Engineer: The target is the PB1 domain of auxin-responsive protein IAA27 from Oryza sativa subsp. japonica: NMFAKVHMDGYKVGRKINLRAHRNYDSLRRVLTKMTHNFFCPADYSSTNKGEEDCAKSDEFIFLYEDFEGDRMLVGDVPWELFLASAKRLYIAKN

The starting antibody Fv, numbered sequentially along each chain, is: VH: EVQLVESGGGLVQPGGSLRLSCAASGFTEDYYKAHWVRQAPGKGLEWVAEFKTFIGMTYYADSVKGRFTISADTSKNTAYLQMNSLRAEDTAVYYCARIVFRYHSLRIRFHIDYWGQGTLVTVSS VL: DIQMTQSPSSLSASVGDRVTITCRASQSIRNRLAWYQQKPGKAPKLLIYSASSLQSGVPSRFSGSRSGTDFTLTISSLQPEDFATYYCQQYQFSPYTFGQGTKVEIK

This is the structural model for those sequences.
């Protein structure tokens, strides 16, 4: 198992994700999308005053990774096996 | 023996359409990014569109978004650029290009490795 | 989008001269900078990648360097076959923007 920290843009709180538990980008993107929605669209919005506030749109966020040389690149920019070999840290950032 | 060959250029009136093809030969890699880059007469290079074969994602320059569509037929090892609603400013030589990824390399490269010879598109009445 | 400002737009030089072309990025692109040579009627040819790495088969008179967001292509001793237009390209993030080009003319 190999864990990578997931940083949320503009916030101090990070999460860990086991990269080797995923078989492909589709699986990883689903988890990252869930993290984005859970962080920016907690159940409290939907339970307090439904229809009054929209959650942050998921298309307003992009997923980046940092490699061991410190460069940031888009998640999905390289084949999966190269991503696993080179990824150090993940970011969920506002587009 | 690696080769990219563009075709489909020609003269077309404003508002018209053309489909460019980029036939590849000698490539053995399954994963690559396909690019189209254009160059207006006497001008510099302009990136136009990208297709990442391994995830099926497309990106477009703002100047062509909504009018151009990049696609690929992997069984024919051919990429396409469908150009609709053409304007005079789309007049250019269009190059297809590839960034190829290899697993034996420790470095990830995003620079364009391979270029075709270009095909001329002229949009004029 | 990341803007690439390339200078000069053109220059004339003699065989044997040292030629320097610069490119500045509007924001950090780290070392994700390539230099291309383009001769009239031909597709661009990669010279330098990762700011300073020489592509296989390219003569050693070509070199690249980086200082922050400023990048330099140097031809140490200009040869007649170096008549061409040179472009920088950033490839940190799409769109992978090009500089406007530098035309090098041999006197």

All structures and binding changes here are computed predictions, unconfirmed by measurement.

The first candidate combines heavy-chain Tyr31Phe/Phe101Met with light-chain Gln92Tyr. On the target, Tyr31 touches Pro79, Phe101 covers Val78, Pro79 and Leu82, and Gln92 hydrogen-bonds to the Arg72 backbone. What does this do to affinity?

Analyst: It lowers predicted affinity. No reliable pose emerges, and the loss cannot be assigned to any one substitution.

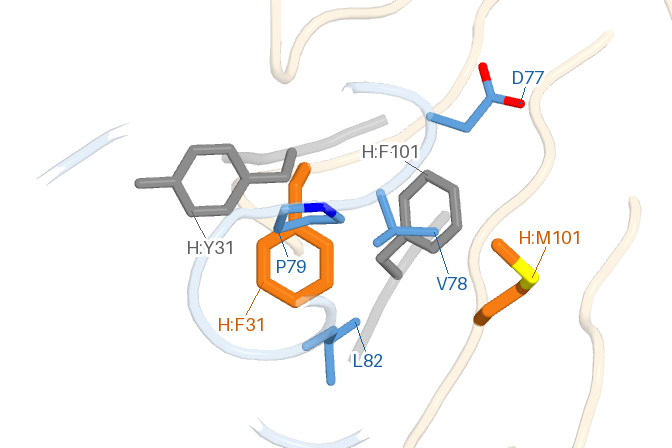
Heavy-chain Tyr31Phe/Phe101Met is overlaid on the earlier pose, with old side chains gray, new ones orange, and target Asp77, Val78, Pro79 and Leu82 blue. Each close-up shows one of several predicted models, with close polar atoms joined by dashes; the description keeps to bonds found in a majority of the models.

Engineer: Heavy-chain Phe54 rests against target Asp77, Val78 and Pro79. I need something at least as good as the starting design. Does Phe54Tyr clear that bar?

Analyst: No, it is predicted to fall short. Its placement is uncertain, but the added hydroxyl may be costly to bury.

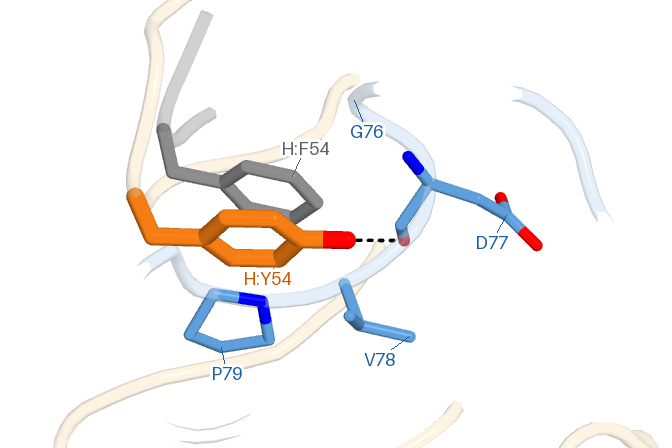
Heavy-chain Phe54Tyr is shown with target Gly76 through Pro79.

Engineer: Heavy-chain Lys33 forms a salt bridge with target Asp77, and heavy-chain Ile55 touches target Tyr25 and Gly76. Would I regret ordering Lys33Asn/Ile55His with light-chain Gln92Glu, at the contact with target Arg72?

Analyst: Probably; predicted binding gets far worse. There is no dependable pose, though removing a positive charge and adding a negative one plausibly suits this acidic surface poorly.

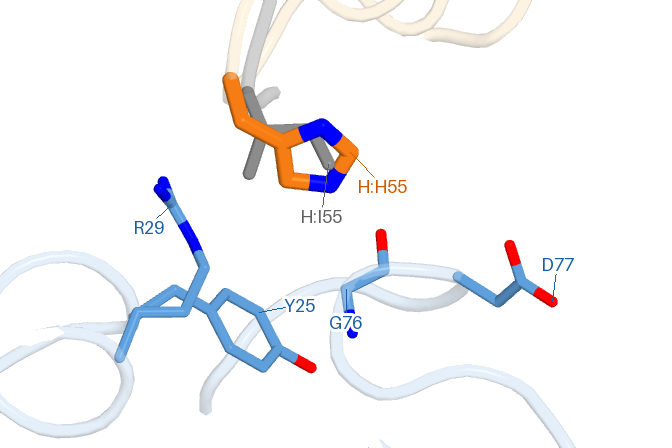
Heavy-chain Ile55His is overlaid on the earlier pose near target Tyr25, Arg29, Gly76 and Asp77.

Engineer: Does heavy-chain Phe54His, changing the ring over target Asp77 through Pro79, give the target a stronger partner?

Analyst: No, a much weaker one is predicted. Its contacts are unresolved, but histidine may be too small and polar to replace phenylalanine here.

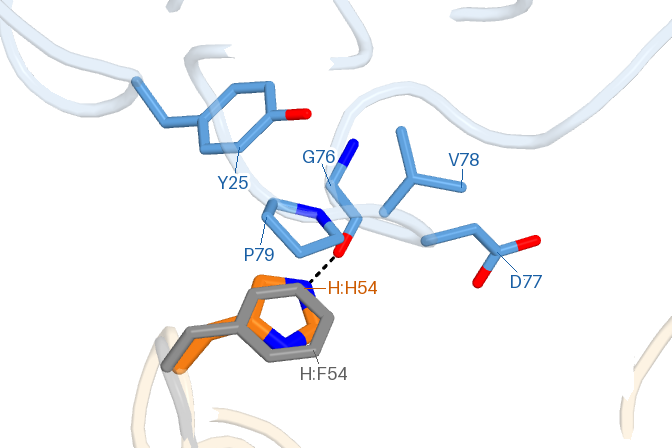
Heavy-chain Phe54His appears with target Tyr25 and Gly76 through Pro79.

Engineer: Next is heavy-chain Phe54Arg/Phe110Trp with light-chain Arg30Tyr. Phe54 covers that same patch, Phe110 touches target Met73, Asp77 and Val78, and Arg30 pairs with target Asp71. Does this candidate stick better?

Analyst: No, modelled binding is far worse, with no trustworthy pose. Disrupted packing or a lost salt bridge could contribute, but the effects cannot be separated.

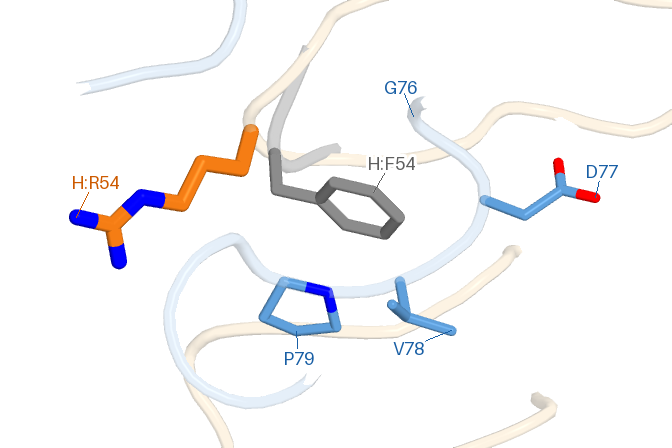
Heavy-chain Phe54Arg is overlaid on the earlier pose beside target Gly76 through Pro79.

Engineer: Take heavy-chain Leu106Gly/Ile108Val with light-chain Arg30Phe. Leu106 has no consistent contact, Ile108 touches target Val78, and Arg30 has its salt bridge to target Asp71. What happens to affinity?

Analyst: Predicted affinity rises, making this the working design. Gly106 grazes target Asp67, Phe68, Ala85 and Ser86, Val108 meets target Val78 and Leu82, and Phe30 lies against target Leu64 and Arg72. Light-chain Phe93 also gains target Ile62, and heavy-chain Glu50 no longer sits near the like-charged target Asp77. Better packing may outweigh the lost salt bridge, though this candidate alone credits no single substitution.

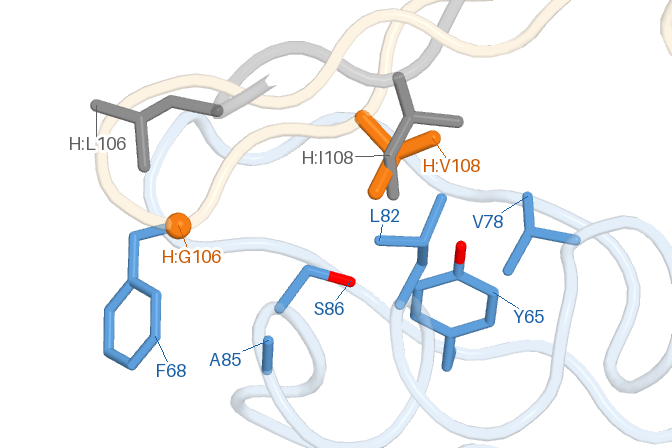
Heavy-chain Leu106Gly/Ile108Val is shown with target Tyr65, Phe68, Val78, Leu82, Ala85 and Ser86.

Engineer: Heavy-chain Phe54 still covers target Asp77 through Pro79. Does Phe54Met at least match the working design?

Analyst: No, it falls short in the predictions. Methionine touches the same residues, and heavy-chain Ile55 picks up target Gly76, so the contacts do not explain the loss. A rigid, flat ring may fit better than a flexible chain.

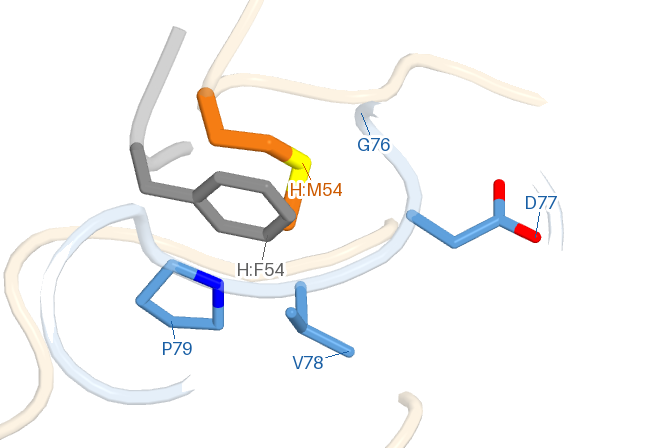
Heavy-chain Phe54Met appears beside target Gly76 through Pro79.

Engineer: Heavy-chain Tyr31 leans on target Pro79. Is Tyr31Gln something I'd regret ordering?

Analyst: No, it improves predicted binding and joins the working design. Glutamine keeps the Pro79 contact, so a ring seems unnecessary here, but the reason for the gain is unclear.

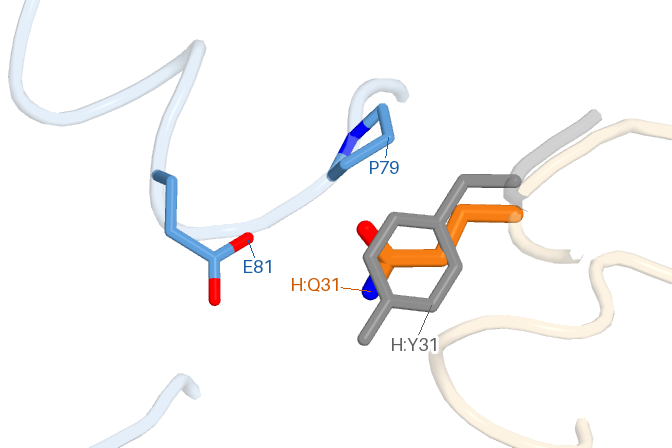
Heavy-chain Tyr31Gln is shown with target Pro79 and Glu81.

Engineer: Light-chain Phe30 now rests on target Arg72. Does Phe30Val make a stronger partner?

Analyst: No, a far weaker one is expected. Valine touches target Asp71 instead, and is probably too short to supply the broad face a ring offers arginine.

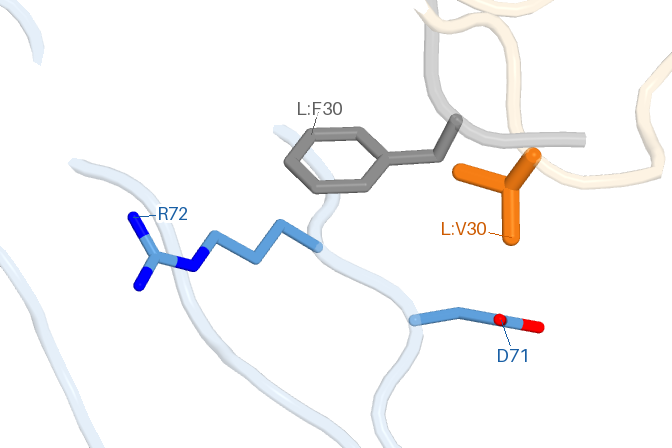
Light-chain Phe30Val appears with target Asp71 and Arg72.

Engineer: Does light-chain Phe30Arg, swapping that ring on target Arg72 for the original residue, make the binder stick better?

Analyst: No, computed binding is much worse. Arg30 hydrogen-bonds to the target Gly70 backbone and touches Arg72, but this brings positive charges together. Heavy-chain Glu50 is also back near target Asp77. Repulsion may explain the drop, and this isolated reversal supports Phe30 as a contributor to the earlier gain.

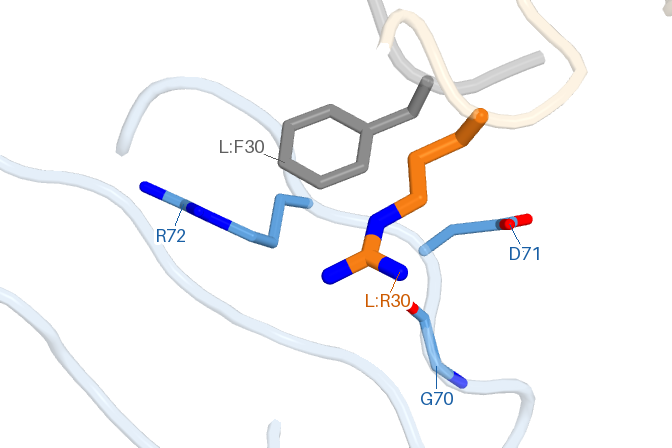
Light-chain Phe30Arg is shown with target Gly70, Asp71 and Arg72.

Engineer: Consider heavy-chain Phe110Pro with light-chain Phe30Arg/Phe93Ser. Phe110 contacts target Met73, Asp77 and Val78, Phe30 meets target Arg72, and Phe93 touches target Ile62 and Leu74. What does that do to affinity?

Analyst: Predicted affinity drops sharply, and the pose is unresolved. Phe30Arg is damaging by itself, so the cost of losing the other rings is unknown.

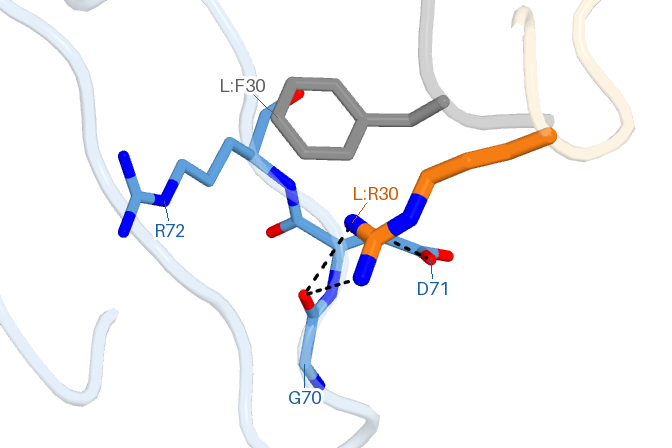
This candidate's light-chain Phe30Arg appears beside target Gly70, Asp71 and Arg72.

Engineer: Heavy-chain Lys33 and Lys52 form salt bridges with target Asp77, while heavy-chain Arg107 touches target Glu69. Is Lys33Arg/Lys52His/Arg107Lys at least as good as the working design?

Analyst: No, it is predicted to fall far short. Without a reliable pose I can only infer that pairing with Asp77 suffers, since arginine has a different shape and histidine is shorter and mostly neutral. Arg107Lys could also matter.

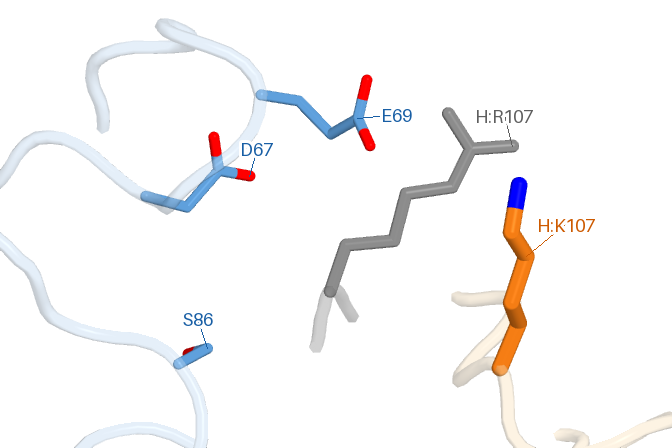
Heavy-chain Arg107Lys is overlaid on the earlier pose near target Asp67, Glu69 and Ser86.

Engineer: Heavy-chain Tyr103 lies against Leu82 and Ala85 on a target helix. Would I regret ordering Tyr103Phe?

Analyst: Probably; modelled binding gets worse. The ring keeps those contacts, but heavy-chain Gln31 loses target Pro79, heavy-chain Phe101 loses target Leu82, and heavy-chain Glu50 nears target Asp77. New contacts from heavy-chain Phe54 to target Tyr25 and heavy-chain Arg109 to target Asp67 apparently do not compensate. The hydroxyl may help position the loop.

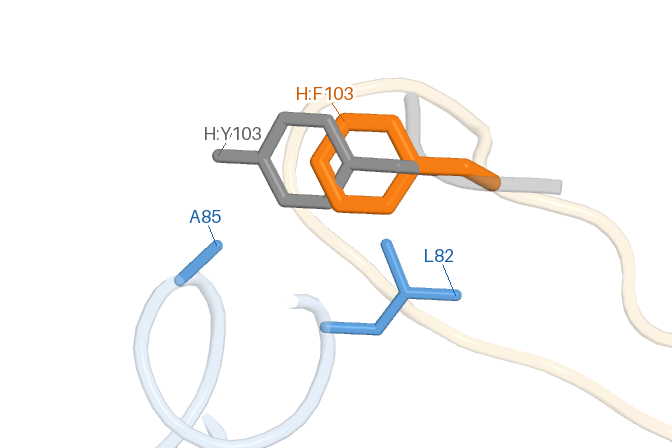
Heavy-chain Tyr103Phe is shown with target Leu82 and Ala85.

Engineer: Does heavy-chain Phe54Trp, enlarging the ring on target Asp77 through Pro79, give a stronger partner?

Analyst: No, a roughly equivalent one is predicted, so Phe54 stays. Tryptophan keeps those contacts, reaches target Tyr25 and hydrogen-bonds to the target backbone at Gly76 and Val78. Light-chain Arg32 also bonds to the target Arg72 backbone, but heavy-chain Glu50 approaches target Asp77, perhaps offsetting the gains.

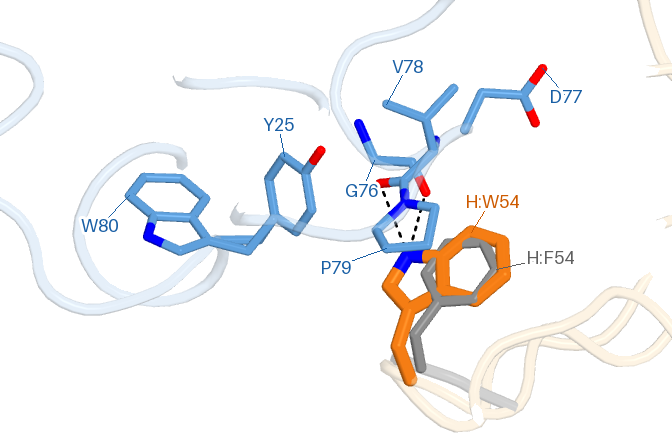
Heavy-chain Phe54Trp appears with target Tyr25 and Gly76 through Trp80.

Engineer: Heavy-chain Met57 makes no lasting contact with the target. Does Met57Glu make the binder stick better?

Analyst: Yes, predicted binding improves, and the substitution is kept. Glu57 forms a salt bridge with Arg29 on a target helix, which likely gives an idle position a useful role.

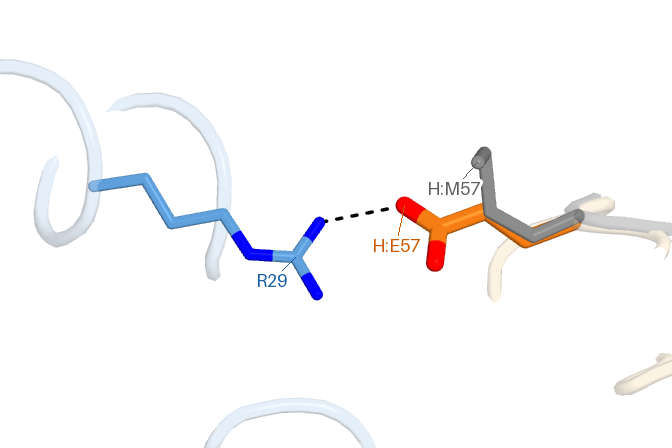
Heavy-chain Met57Glu is shown with target Arg29.

Engineer: Which design is best overall?

Analyst: The one carrying heavy-chain Tyr31Gln/Met57Glu/Leu106Gly/Ile108Val and light-chain Arg30Phe. It is predicted to bind far better than the start, with moderate confidence in its interface: VH: EVQLVESGGGLVQPGGSLRLSCAASGFTEDQYKAHWVRQAPGKGLEWVAEFKTFIGETYYADSVKGRFTISADTSKNTAYLQMNSLRAEDTAVYYCARIVFRYHSGRVRFHIDYWGQGTLVTVSS VL: DIQMTQSPSSLSASVGDRVTITCRASQSIFNRLAWYQQKPGKAPKLLIYSASSLQSGVPSRFSGSRSGTDFTLTISSLQPEDFATYYCQQYQFSPYTFGQGTKVEIK

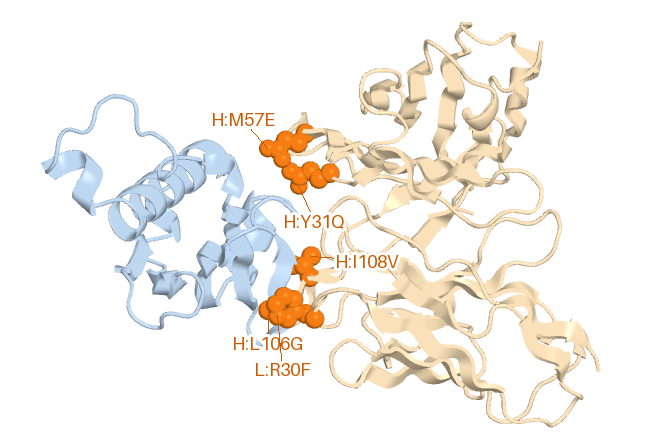
The final complex shows the target in pale blue, the binder in pale orange and side chains that differ from the start as orange spheres.

Engineer: What does this target want from a binder?

Analyst: The predictions favor nonpolar packing around the target's Gly76 to Pro79 loop and nearby Met73 and Leu82, supplied by heavy-chain Phe54, Phe101, Val108 and Phe110. Position 54 suits a large, mostly nonpolar ring, either phenylalanine or tryptophan. Heavy-chain 103 prefers tyrosine, which hydrogen-bonds to the target Ala85 backbone in the final model, while heavy-chain 31 does better with glutamine.

They also favor complementary charges, with heavy-chain Lys33 and Lys52 at target Asp77 and heavy-chain Glu57 at target Arg29. Along the target's strands, light-chain Phe30 covers Arg72 and light-chain Phe93 covers Ile62 and Leu74. The predictions argue against valine or arginine at light-chain 30, against tyrosine, histidine or methionine at heavy-chain 54 and, less certainly, against disturbing the lysine pair.